# Side-chain substitutions in a minibinder against a *Megamonas funiformis* tail fiber protein

The chemical problem at this site is to cover a broad patch of aliphatic and aromatic side chains, spread over a helix and neighboring strands, while accommodating the polar and charged groups at its edge. The target is a putative tail fiber protein of *Megamonas funiformis* with a gp53-like C-terminal domain; the sequence may represent only one domain. All structures and binding effects described here come from computation rather than experiment.

Target sequence: MGCSSCITLFFYFLIKTSLGSNLGEVGSNDKGYYWKLPNGLIFQWGYHNSGNYINFPIKFEHKCINVELTPSVTSWAGDERHPFIKEITNSYIRYEDRGVDQHYGLNPVYWSAFGN

Starting binder sequence: MEEFILELIKFYQKLMRYADNIGSKEYREFTLSYIEKWENSKNPIERKVGRIVRKAFEEELKKQ

This is the structural model for those sequences.
Amino acid sequence: MGCSSCITLFFYFLIKTSLGSNLGEVGSNDKGYYWKLPNGLIFQWGYHNSGNYINFPIKFEHKCINVELTPSVTSWAGDERHPFIKEITNSYIRYEDRGVDQHYGLNPVYWSAFGN
Amino acid sequence: MEEFILELIKFYQKLMRYADNIGSKEYREFTLSYIEKWENSKNPIERKVGRIVRKAFEEELKKQ
């Protein structure tokens, strides 16, 4: 499946159907997906295509430790731009695209965040 | 079990990198590598995950 939402949904489905409640709580809302692990860690992920702020589905209680952004290039000039994280909080990531030509705005991103 | 959870997270992060290029040889090779490792695992949860991922992978190939 090459569509932007298919990979994020597939991973949610994989965890929800394969692992059972013994490995934590898996859920979703309009902001994306989350996996609350038994040890207190939270893994969150999704696809984001609107604005500079990626709001987490649930708030990290202590700290967002790691974030990964992968651009989803949808225009002929988009492959020249890379997401650049400006701020990470317990509730959101703020990012900008950096590159040679900023005329075409932000690329959508696949994102993931890990923390407690 | 924590090792498997981290492995799943790592697998997803690799999938993200190929989300727009799922026809690539690199995507197919790394995905098959995870599938084969899991399907041959002594852990029945890992074997189940391997079978689900293989099914999704094969369905994706049929569309190409």
């Amino acid at each position: 499946m090459g569509c932007s939402s298919c990979i994020t949904l597939f991973f949610y489905f994989l965890i929800k159907t394969s692992l059972g409640s013994n490995l934590g709580e898996v859920g979703s809302n309009d902001k994306g997906y989350y996996w609350k692990l038994p040890n207190g860690l939270i893994f969150q992920w999704g696809y984001h295509n609107s604005g500079n702020y990626i709001n987490f589905p649930i708030k990290f209680e202590h700290k967002c430790i790691n974030v990964e952004l992968t651009p989803s290039v949808t225009s002929w000039a988009g492959d020249e731009r890379h997401p650049f994280i400006k701020e990470i909080t317990n509730s959101y990531i703020r990012y900008e695209d950096r590159g040679v030509d900023q005329h075409y705005g932000l690329n959508p991103v696949y994102w993931s965040a890990f923390g407690n | 079990m924590e090792e498997f959870i981290l492995e799943l997270i790592k697998f997803y992060q690799k999938l993200m990198r190929y989300a727009d290029n799922i026809g690539s040889k690199e995507y197919r090779e790394f995905t098959l590598s995870y599938i084969e490792k899991w399907e041959n695992s002594k852990n029945p949860i890992e074997r189940k995950v391997g079978r689900i991922v293989r099914k999704a992978f094969e369905e994706e190939l049929k569309k190409q």

The 64-residue binder meets the target mainly through its first and third helices. Each variant is made from, and compared with, the baseline, meaning the best design up to that point. Substitutions always refer to the binder.

## Variant 1: Met1→Ile, Ala19→Ser, Lys48→Thr

Met1 rests on target Leu23 and Ala19 on target Tyr110, while Lys48 lies against target Ser18 and hydrogen-bonds to the backbone of target Thr17. The predicted effect is strongly negative, and no reliable binding geometry emerges. Threonine is probably too short for the lysine's hydrogen bond, though the other substitutions may contribute.

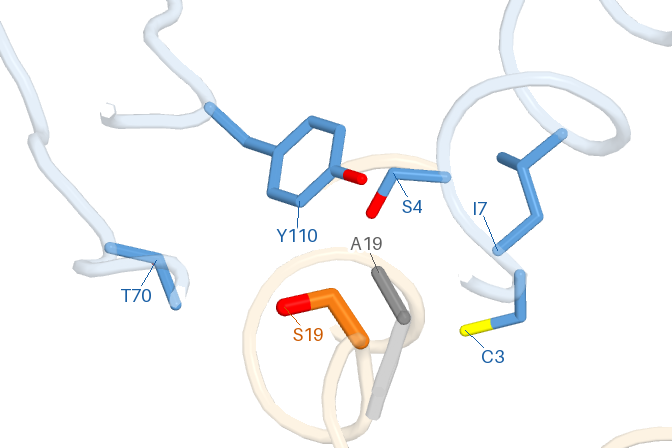
Ala19→Ser near target Ile7 and Tyr110, with the old side chain gray, the new one orange and target residues blue. Only one of the repeated predictions is pictured each time, with dashes for its possible hydrogen bonds; the text counts only contacts that most of the models share.

## Variant 2: Met16→Lys, Lys48→Arg, Ala56→Gly

Met16 spans target Glu68, Tyr110, Trp111 and Ser112, Lys48 meets target Thr17 and Ser18, and Ala56 touches target Phe10. Together the substitutions have a large negative predicted effect, leaving the binder's placement uncertain. Lysine may bring charge into a partly buried site, and glycine both removes a nonpolar contact and tends to destabilize helices.

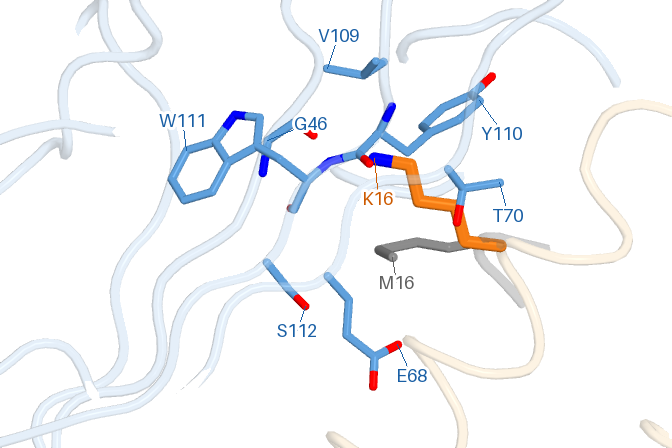
Met16→Lys, overlaid on the baseline pose, near target Glu68, Tyr110 and Ser112.

## Variant 3: Ile9→Leu, Arg17→Tyr

Ile9 sits against target Phe43, and Arg17 forms a salt bridge with target Glu68. The predicted effect is markedly negative, with no dependable complex. Tyrosine cannot supply the charge pairing, a plausible cause, although leucine's different branching could also matter.

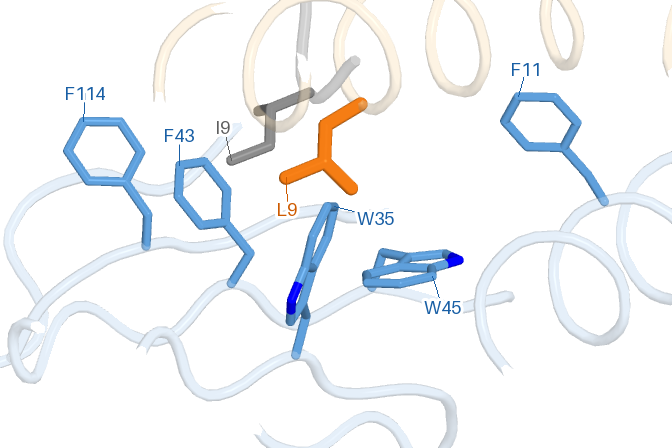
Ile9→Leu beside target Trp35, Phe43 and Phe114.

## Variant 4: Met16→Thr, Leu32→Glu

Met16 covers target Glu68 and the stretch from Tyr110 to Ser112, whereas Leu32, in the second helix, has no persistent target contact. Here the predicted effect is positive, and both substitutions enter the baseline.

Thr16 retains the contact with target Tyr110, Glu32 stays off the interface, and binder Asp20 loses its hydrogen bond to target Ser72. These contacts do not explain the gain. A compact, uncharged residue may suit position 16, or Glu32 may act through the binder's own fold.

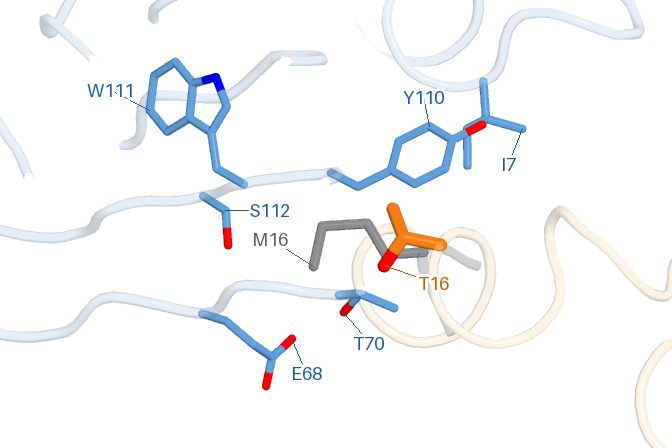
Met16→Thr near target Glu68, Thr70 and Tyr110.

## Variant 5: Leu8→Ala, Leu15→Arg, Glu60→Lys

Leu8 contacts target Phe11, Leu15 grazes target Ile7, and Glu60 has no lasting partner in this baseline. The predicted effect is strongly negative, and the binder finds no well-defined position. Alanine likely leaves a gap at target Phe11, while arginine places charge beside a nonpolar surface.

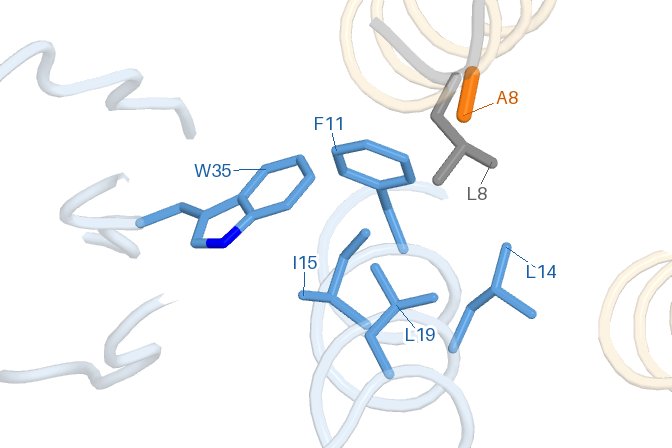
Leu8→Ala, overlaid on the baseline pose, near target Phe11, Leu14 and Leu19.

## Variant 6: Ile5→Tyr, Val53→Ser, Ala56→Phe

Ile5 lies on target Trp35 and Leu37, Val53 on target Leu14, and Ala56 on target Phe10. This combination has a positive predicted effect and becomes the baseline.

Tyr5 keeps the isoleucine's partners and adds target Leu19 and Pro38. Phe56 reaches target Cys6 as well as Phe10, while Ser53 only brushes target Phe10 and Leu14. Elsewhere, binder Glu2 gains a hydrogen bond to target Asn39, Ile9 meets target Trp35, and Leu15 meets target Phe10, although Met1 leaves target Leu23. The two rings plausibly bury more nonpolar surface, but their contributions cannot be separated.

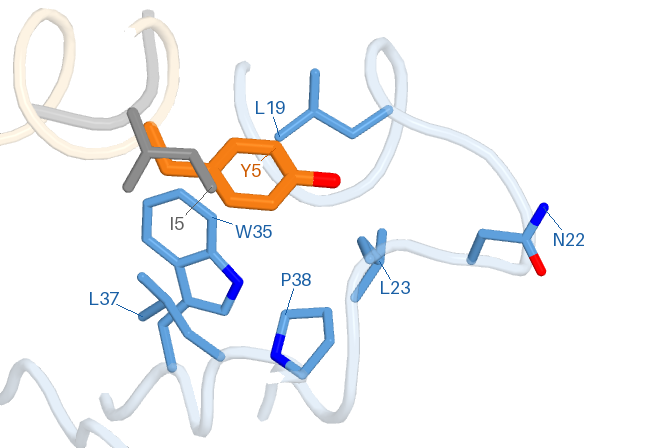
Ile5→Tyr among target Leu19, Trp35, Leu37 and Pro38.

## Variant 7: Ile9→Arg, Tyr12→Asn

Ile9 nestles among target Trp35, Phe43 and Phe114, and binder Tyr12 contacts target Thr8, Phe11, Phe43 and Trp45. Replacing both has a strongly negative predicted effect, with no credible pose. A charged chain and a small amide are probably poor partners for this aromatic cluster.

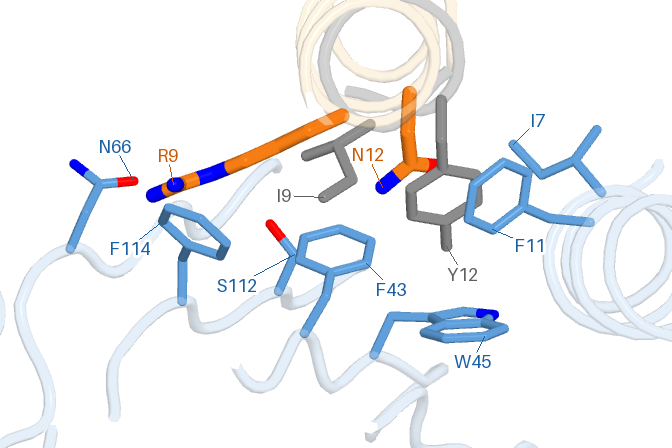
Tyr12→Asn and Ile9→Arg, overlaid on the baseline pose, near target Phe11, Phe43, Trp45 and Phe114.

## Variant 8: Glu2→Leu, Lys48→Tyr, Ile52→Met

Glu2 hydrogen-bonds to target Asn39, Lys48 engages target Ser18 and the Thr17 backbone, and Ile52 rests on target Phe13 and Leu14. The predicted effect is sharply negative; the arrangement of the complex is unresolved. Disrupting polar contacts at the rim may be responsible, as may exchanging a branched side chain for flexible methionine.

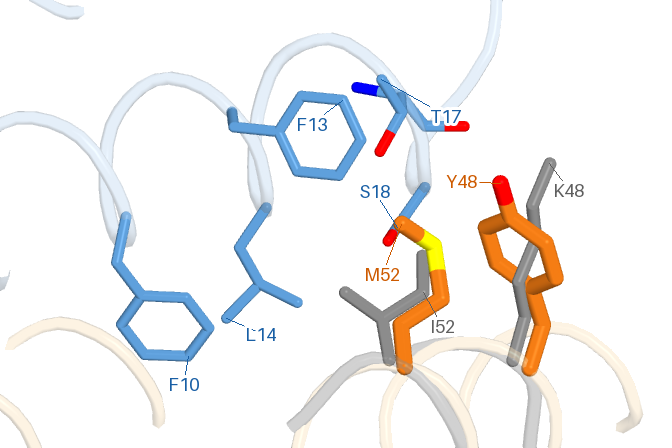
Lys48→Tyr and Ile52→Met, overlaid on the baseline pose, along target Phe13, Leu14, Thr17 and Ser18.

## Variant 9: Tyr12→Trp, Val49→Ile, Phe56→Ile

Binder Tyr12 sits among target Thr8, Phe11, Phe43 and Trp45. Val49 touches target Leu14, and Phe56 covers target Cys6 and Phe10. The predicted effect is negative by a wide margin.

Trp12 nevertheless adds target Ile7 and Tyr110, Ile49 adds target Ser18, and Ile56 trades target Cys6 for Phe13 and Leu14. Further contacts form, including a hydrogen bond from Thr16 to target Thr70. However, Tyr5 loses target Leu19, Ile9 loses target Trp35, and Lys48 loses its backbone hydrogen bond. The larger central ring may disturb the surrounding fit, so new contacts need not mean better predicted binding.

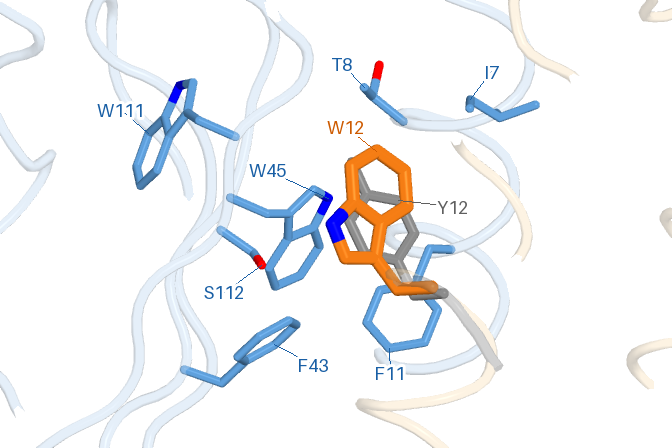
Tyr12→Trp among target Ile7, Phe11, Phe43 and Trp45.

## Variant 10: Ile45→Leu, Phe56→Leu, Glu60→Asp

Ile45 contacts target Leu19, Phe56 contacts target Cys6 and Phe10, and Glu60 lies against target Cys3. Although the substitutions are chemically modest, their predicted effect is strongly negative.

The binder shifts position. Leu45 skims target Ile7, Leu56 moves onto target Tyr12, and Asp60 touches target Leu19 and forms a salt bridge with target Lys16. Tyr5 leaves target Leu19, and both the Arg17 salt bridge and the Lys48 hydrogen bond disappear. Side-chain shape may therefore help hold the third helix in register.

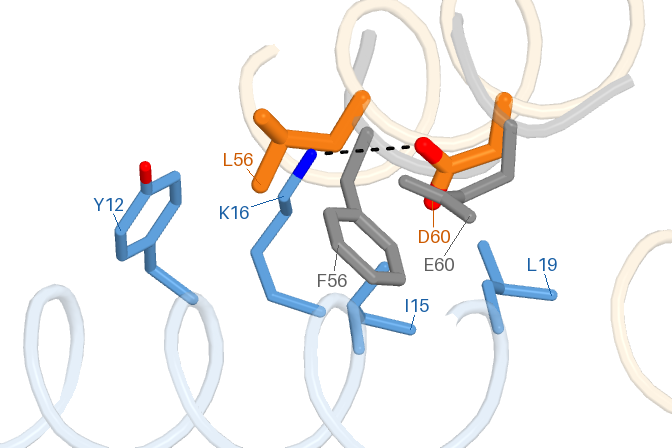
Phe56→Leu and Glu60→Asp near target Tyr12, Lys16 and Leu19, with the baseline binder overlaid on the new pose.

## Variant 11: Lys48→Thr, Val49→Gly

Lys48 reaches target Ser18 and the Thr17 backbone, and its neighbor Val49 leans on target Leu14. A large negative effect is predicted, with no trustworthy placement. Shortening both probably strips polar and nonpolar contacts from the same helical turn.

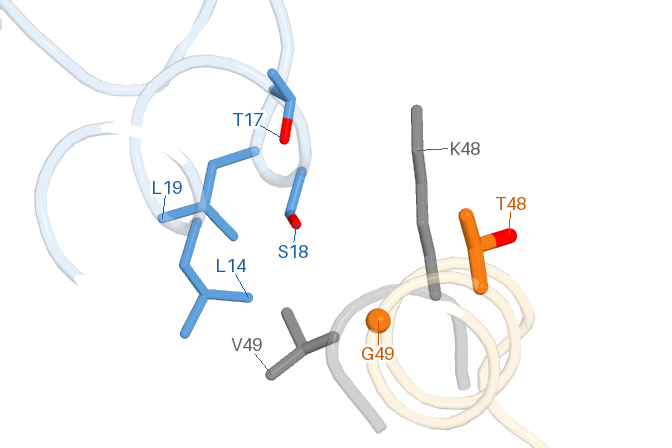
Val49→Gly and Lys48→Thr, overlaid on the baseline pose, beside target Leu14, Thr17 and Ser18.

## Variant 12: Arg17→Lys, Asp20→Tyr

Arg17 pairs with target Glu68, and Asp20, in the loop after the first helix, hydrogen-bonds to the backbone of target Val73. The predicted effect is positive, and the pair is carried forward.

Lys17 preserves the salt bridge and adds a hydrogen bond to target Thr70, while Tyr20 lies against target Thr74. Farther away, Tyr5 gains a hydrogen bond to the backbone of target Asn22, Leu8 meets target Leu19, and Ile9 exchanges target Phe114 for Leu37. Unlike the earlier tyrosine at position 17, lysine keeps the positive charge, which may matter, though Tyr20 could equally account for the gain.

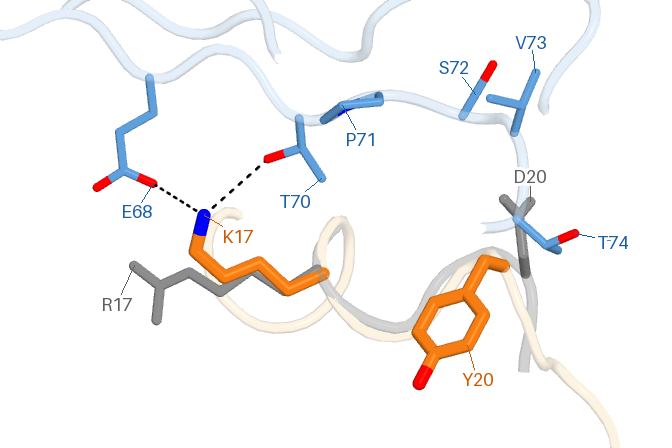
Arg17→Lys and Asp20→Tyr near target Glu68, Thr70, Val73 and Thr74.

## Variant 13: Leu15→Lys, Val49→Leu, Ser53→Tyr

Leu15 contacts target Ile7 and Phe10, Val49 contacts target Leu14, and Ser53 is at the fringe of target Phe10 and Leu14. The predicted effect proves strongly negative, and no convincing complex forms. Charge again faces nonpolar surface at position 15, and the two larger residues may crowd the target helix.

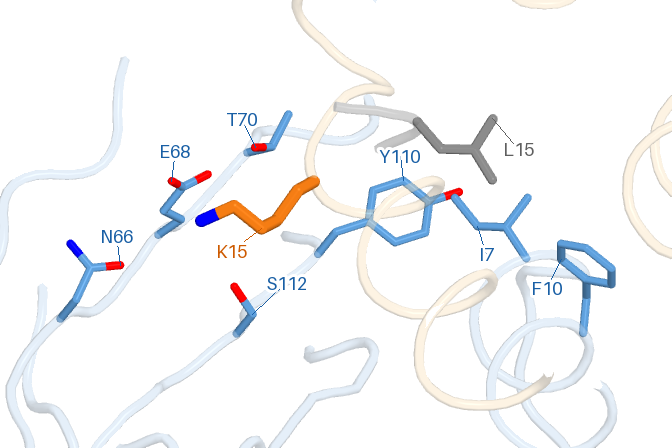
Leu15→Lys, overlaid on the baseline pose, near target Ile7, Phe10 and Tyr110.

## Variant 14: Gln13→Asn, Tyr20→Gln, Glu60→Phe

Gln13 touches target Phe43 and Glu68 and hydrogen-bonds to target Ser112. Tyr20 rests on target Thr74, and Glu60 has no regular partner. For this set the predicted effect is heavily negative, with the pose undetermined. Asparagine, one methylene shorter, may fall short of target Ser112, and Gln20 gives up the aromatic ring.

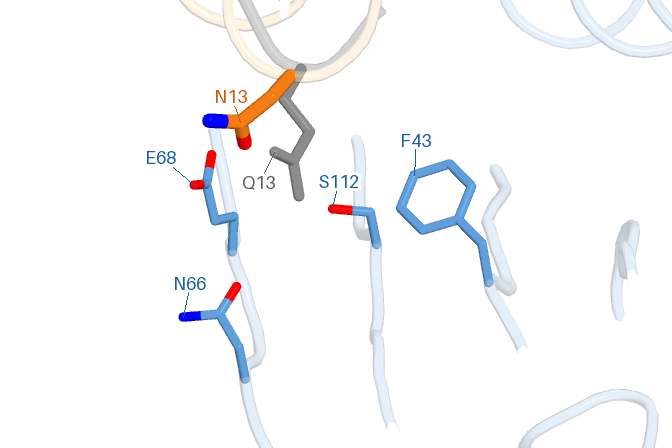
Gln13→Asn, overlaid on the baseline pose, near target Phe43, Glu68 and Ser112.

## Variant 15: Ala19→Phe, Val49→Ile

Ala19 abuts target Tyr110, and Val49 abuts target Leu14. Enlarging both has a strongly negative predicted effect and yields no reliable pose. Space may be limited at either site. Ile49 also appears in variant 9, but is never tested alone.

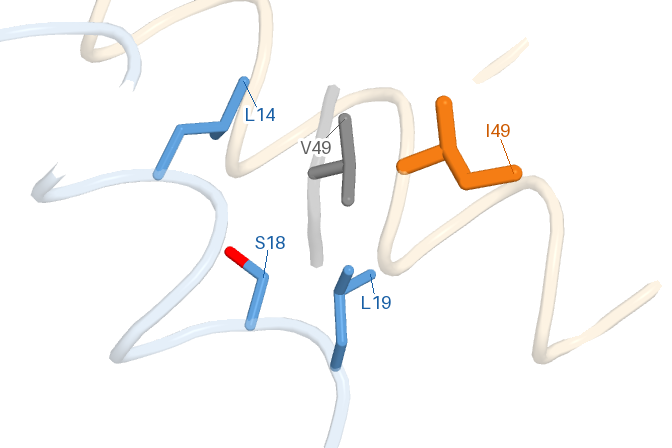
Val49→Ile, overlaid on the baseline pose, beside target Leu14, Ser18 and Leu19.

## Variant 16: Ala19→Met, Ile45→Ser

Ala19 touches target Tyr110, while Ile45 covers target Leu19. The predicted effect is negative, so the baseline stands. Met19 keeps target Tyr110 and extends to target Cys3 and Ile7, but Ser45 only grazes target Ser18 and Gly20. Uncovering target Leu19 may cost more than methionine adds, or the longer chain may itself fit poorly.

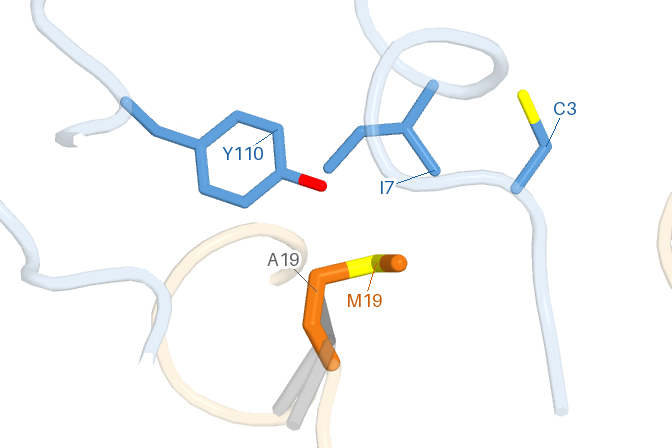
Ala19→Met among target Cys3, Ile7 and Tyr110.

## Variant 17: Leu8→Tyr, Leu15→Ile, Ile45→Val

Leu8 lies between target Phe11 and Leu19, Leu15 meets target Ile7 and Phe10, and Ile45 also contacts target Leu19. The predicted effect is strongly negative, without a well-supported pose. Tyrosine may overfill a site that alanine underfills, and the other substitutions alter branching or reach, suggesting that hydrophobicity alone is insufficient.

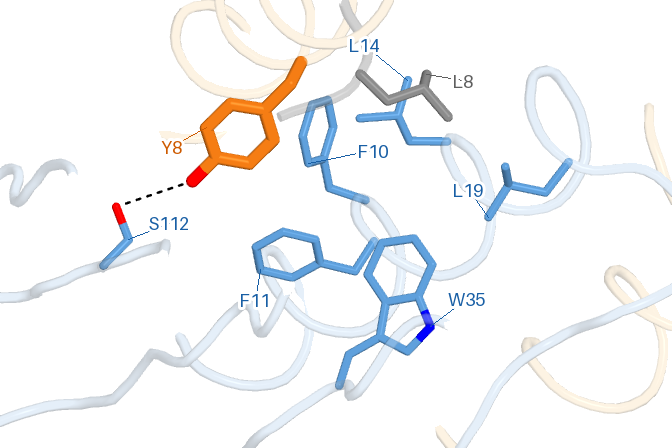
Leu8→Tyr near target Phe11, Leu14, Leu19 and Trp35.

## The resulting design

The best design overall is variant 12, which carries Ile5→Tyr, Met16→Thr, Arg17→Lys, Asp20→Tyr, Leu32→Glu, Val53→Ser and Ala56→Phe. It is predicted to be far better than the starting binder, and its interface is modelled with confidence.

Final binder sequence: MEEFYLELIKFYQKLTKYAYNIGSKEYREFTESYIEKWENSKNPIERKVGRISRKFFEEELKKQ

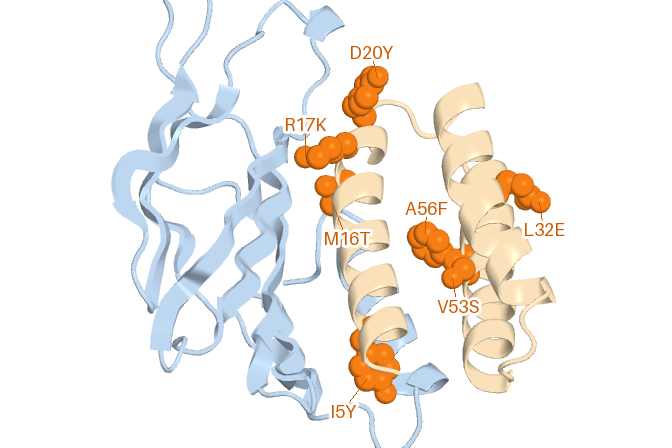
The final complex, with the target pale blue, the binder pale orange and side chains that differ from the start as orange spheres.

## What the predictions favor at this site

Because every variant combines substitutions, preferences at single positions remain inferences. The predictions favor a closely fitted nonpolar core on the binder's first helix: Leu8, Ile9 and Tyr12 against target Phe11, Trp35, Phe43 and Trp45, and Leu15 against target Ile7 and Phe10. Compact Thr16 and Ala19 suit target Tyr110. On the third helix, branched Ile45, Val49 and Ile52 cover target Leu19, Leu14 and Phe13.

Toward the edges, the favored design places aromatic rings at binder position 5 over target Trp35 and Leu37, at 56 over target Phe10, and at 20 beside target Thr74. Its polar anchors are long side chains: Gln13 to target Ser112, positively charged Lys17 to target Glu68 and Thr70, and Lys48 to the target Thr17 backbone.

The predictions disfavor variants that put charge at binder positions 9, 15 or 16, introduce glycine into the third helix, replace Lys48, or change the size or branching of the core residues, even conservatively.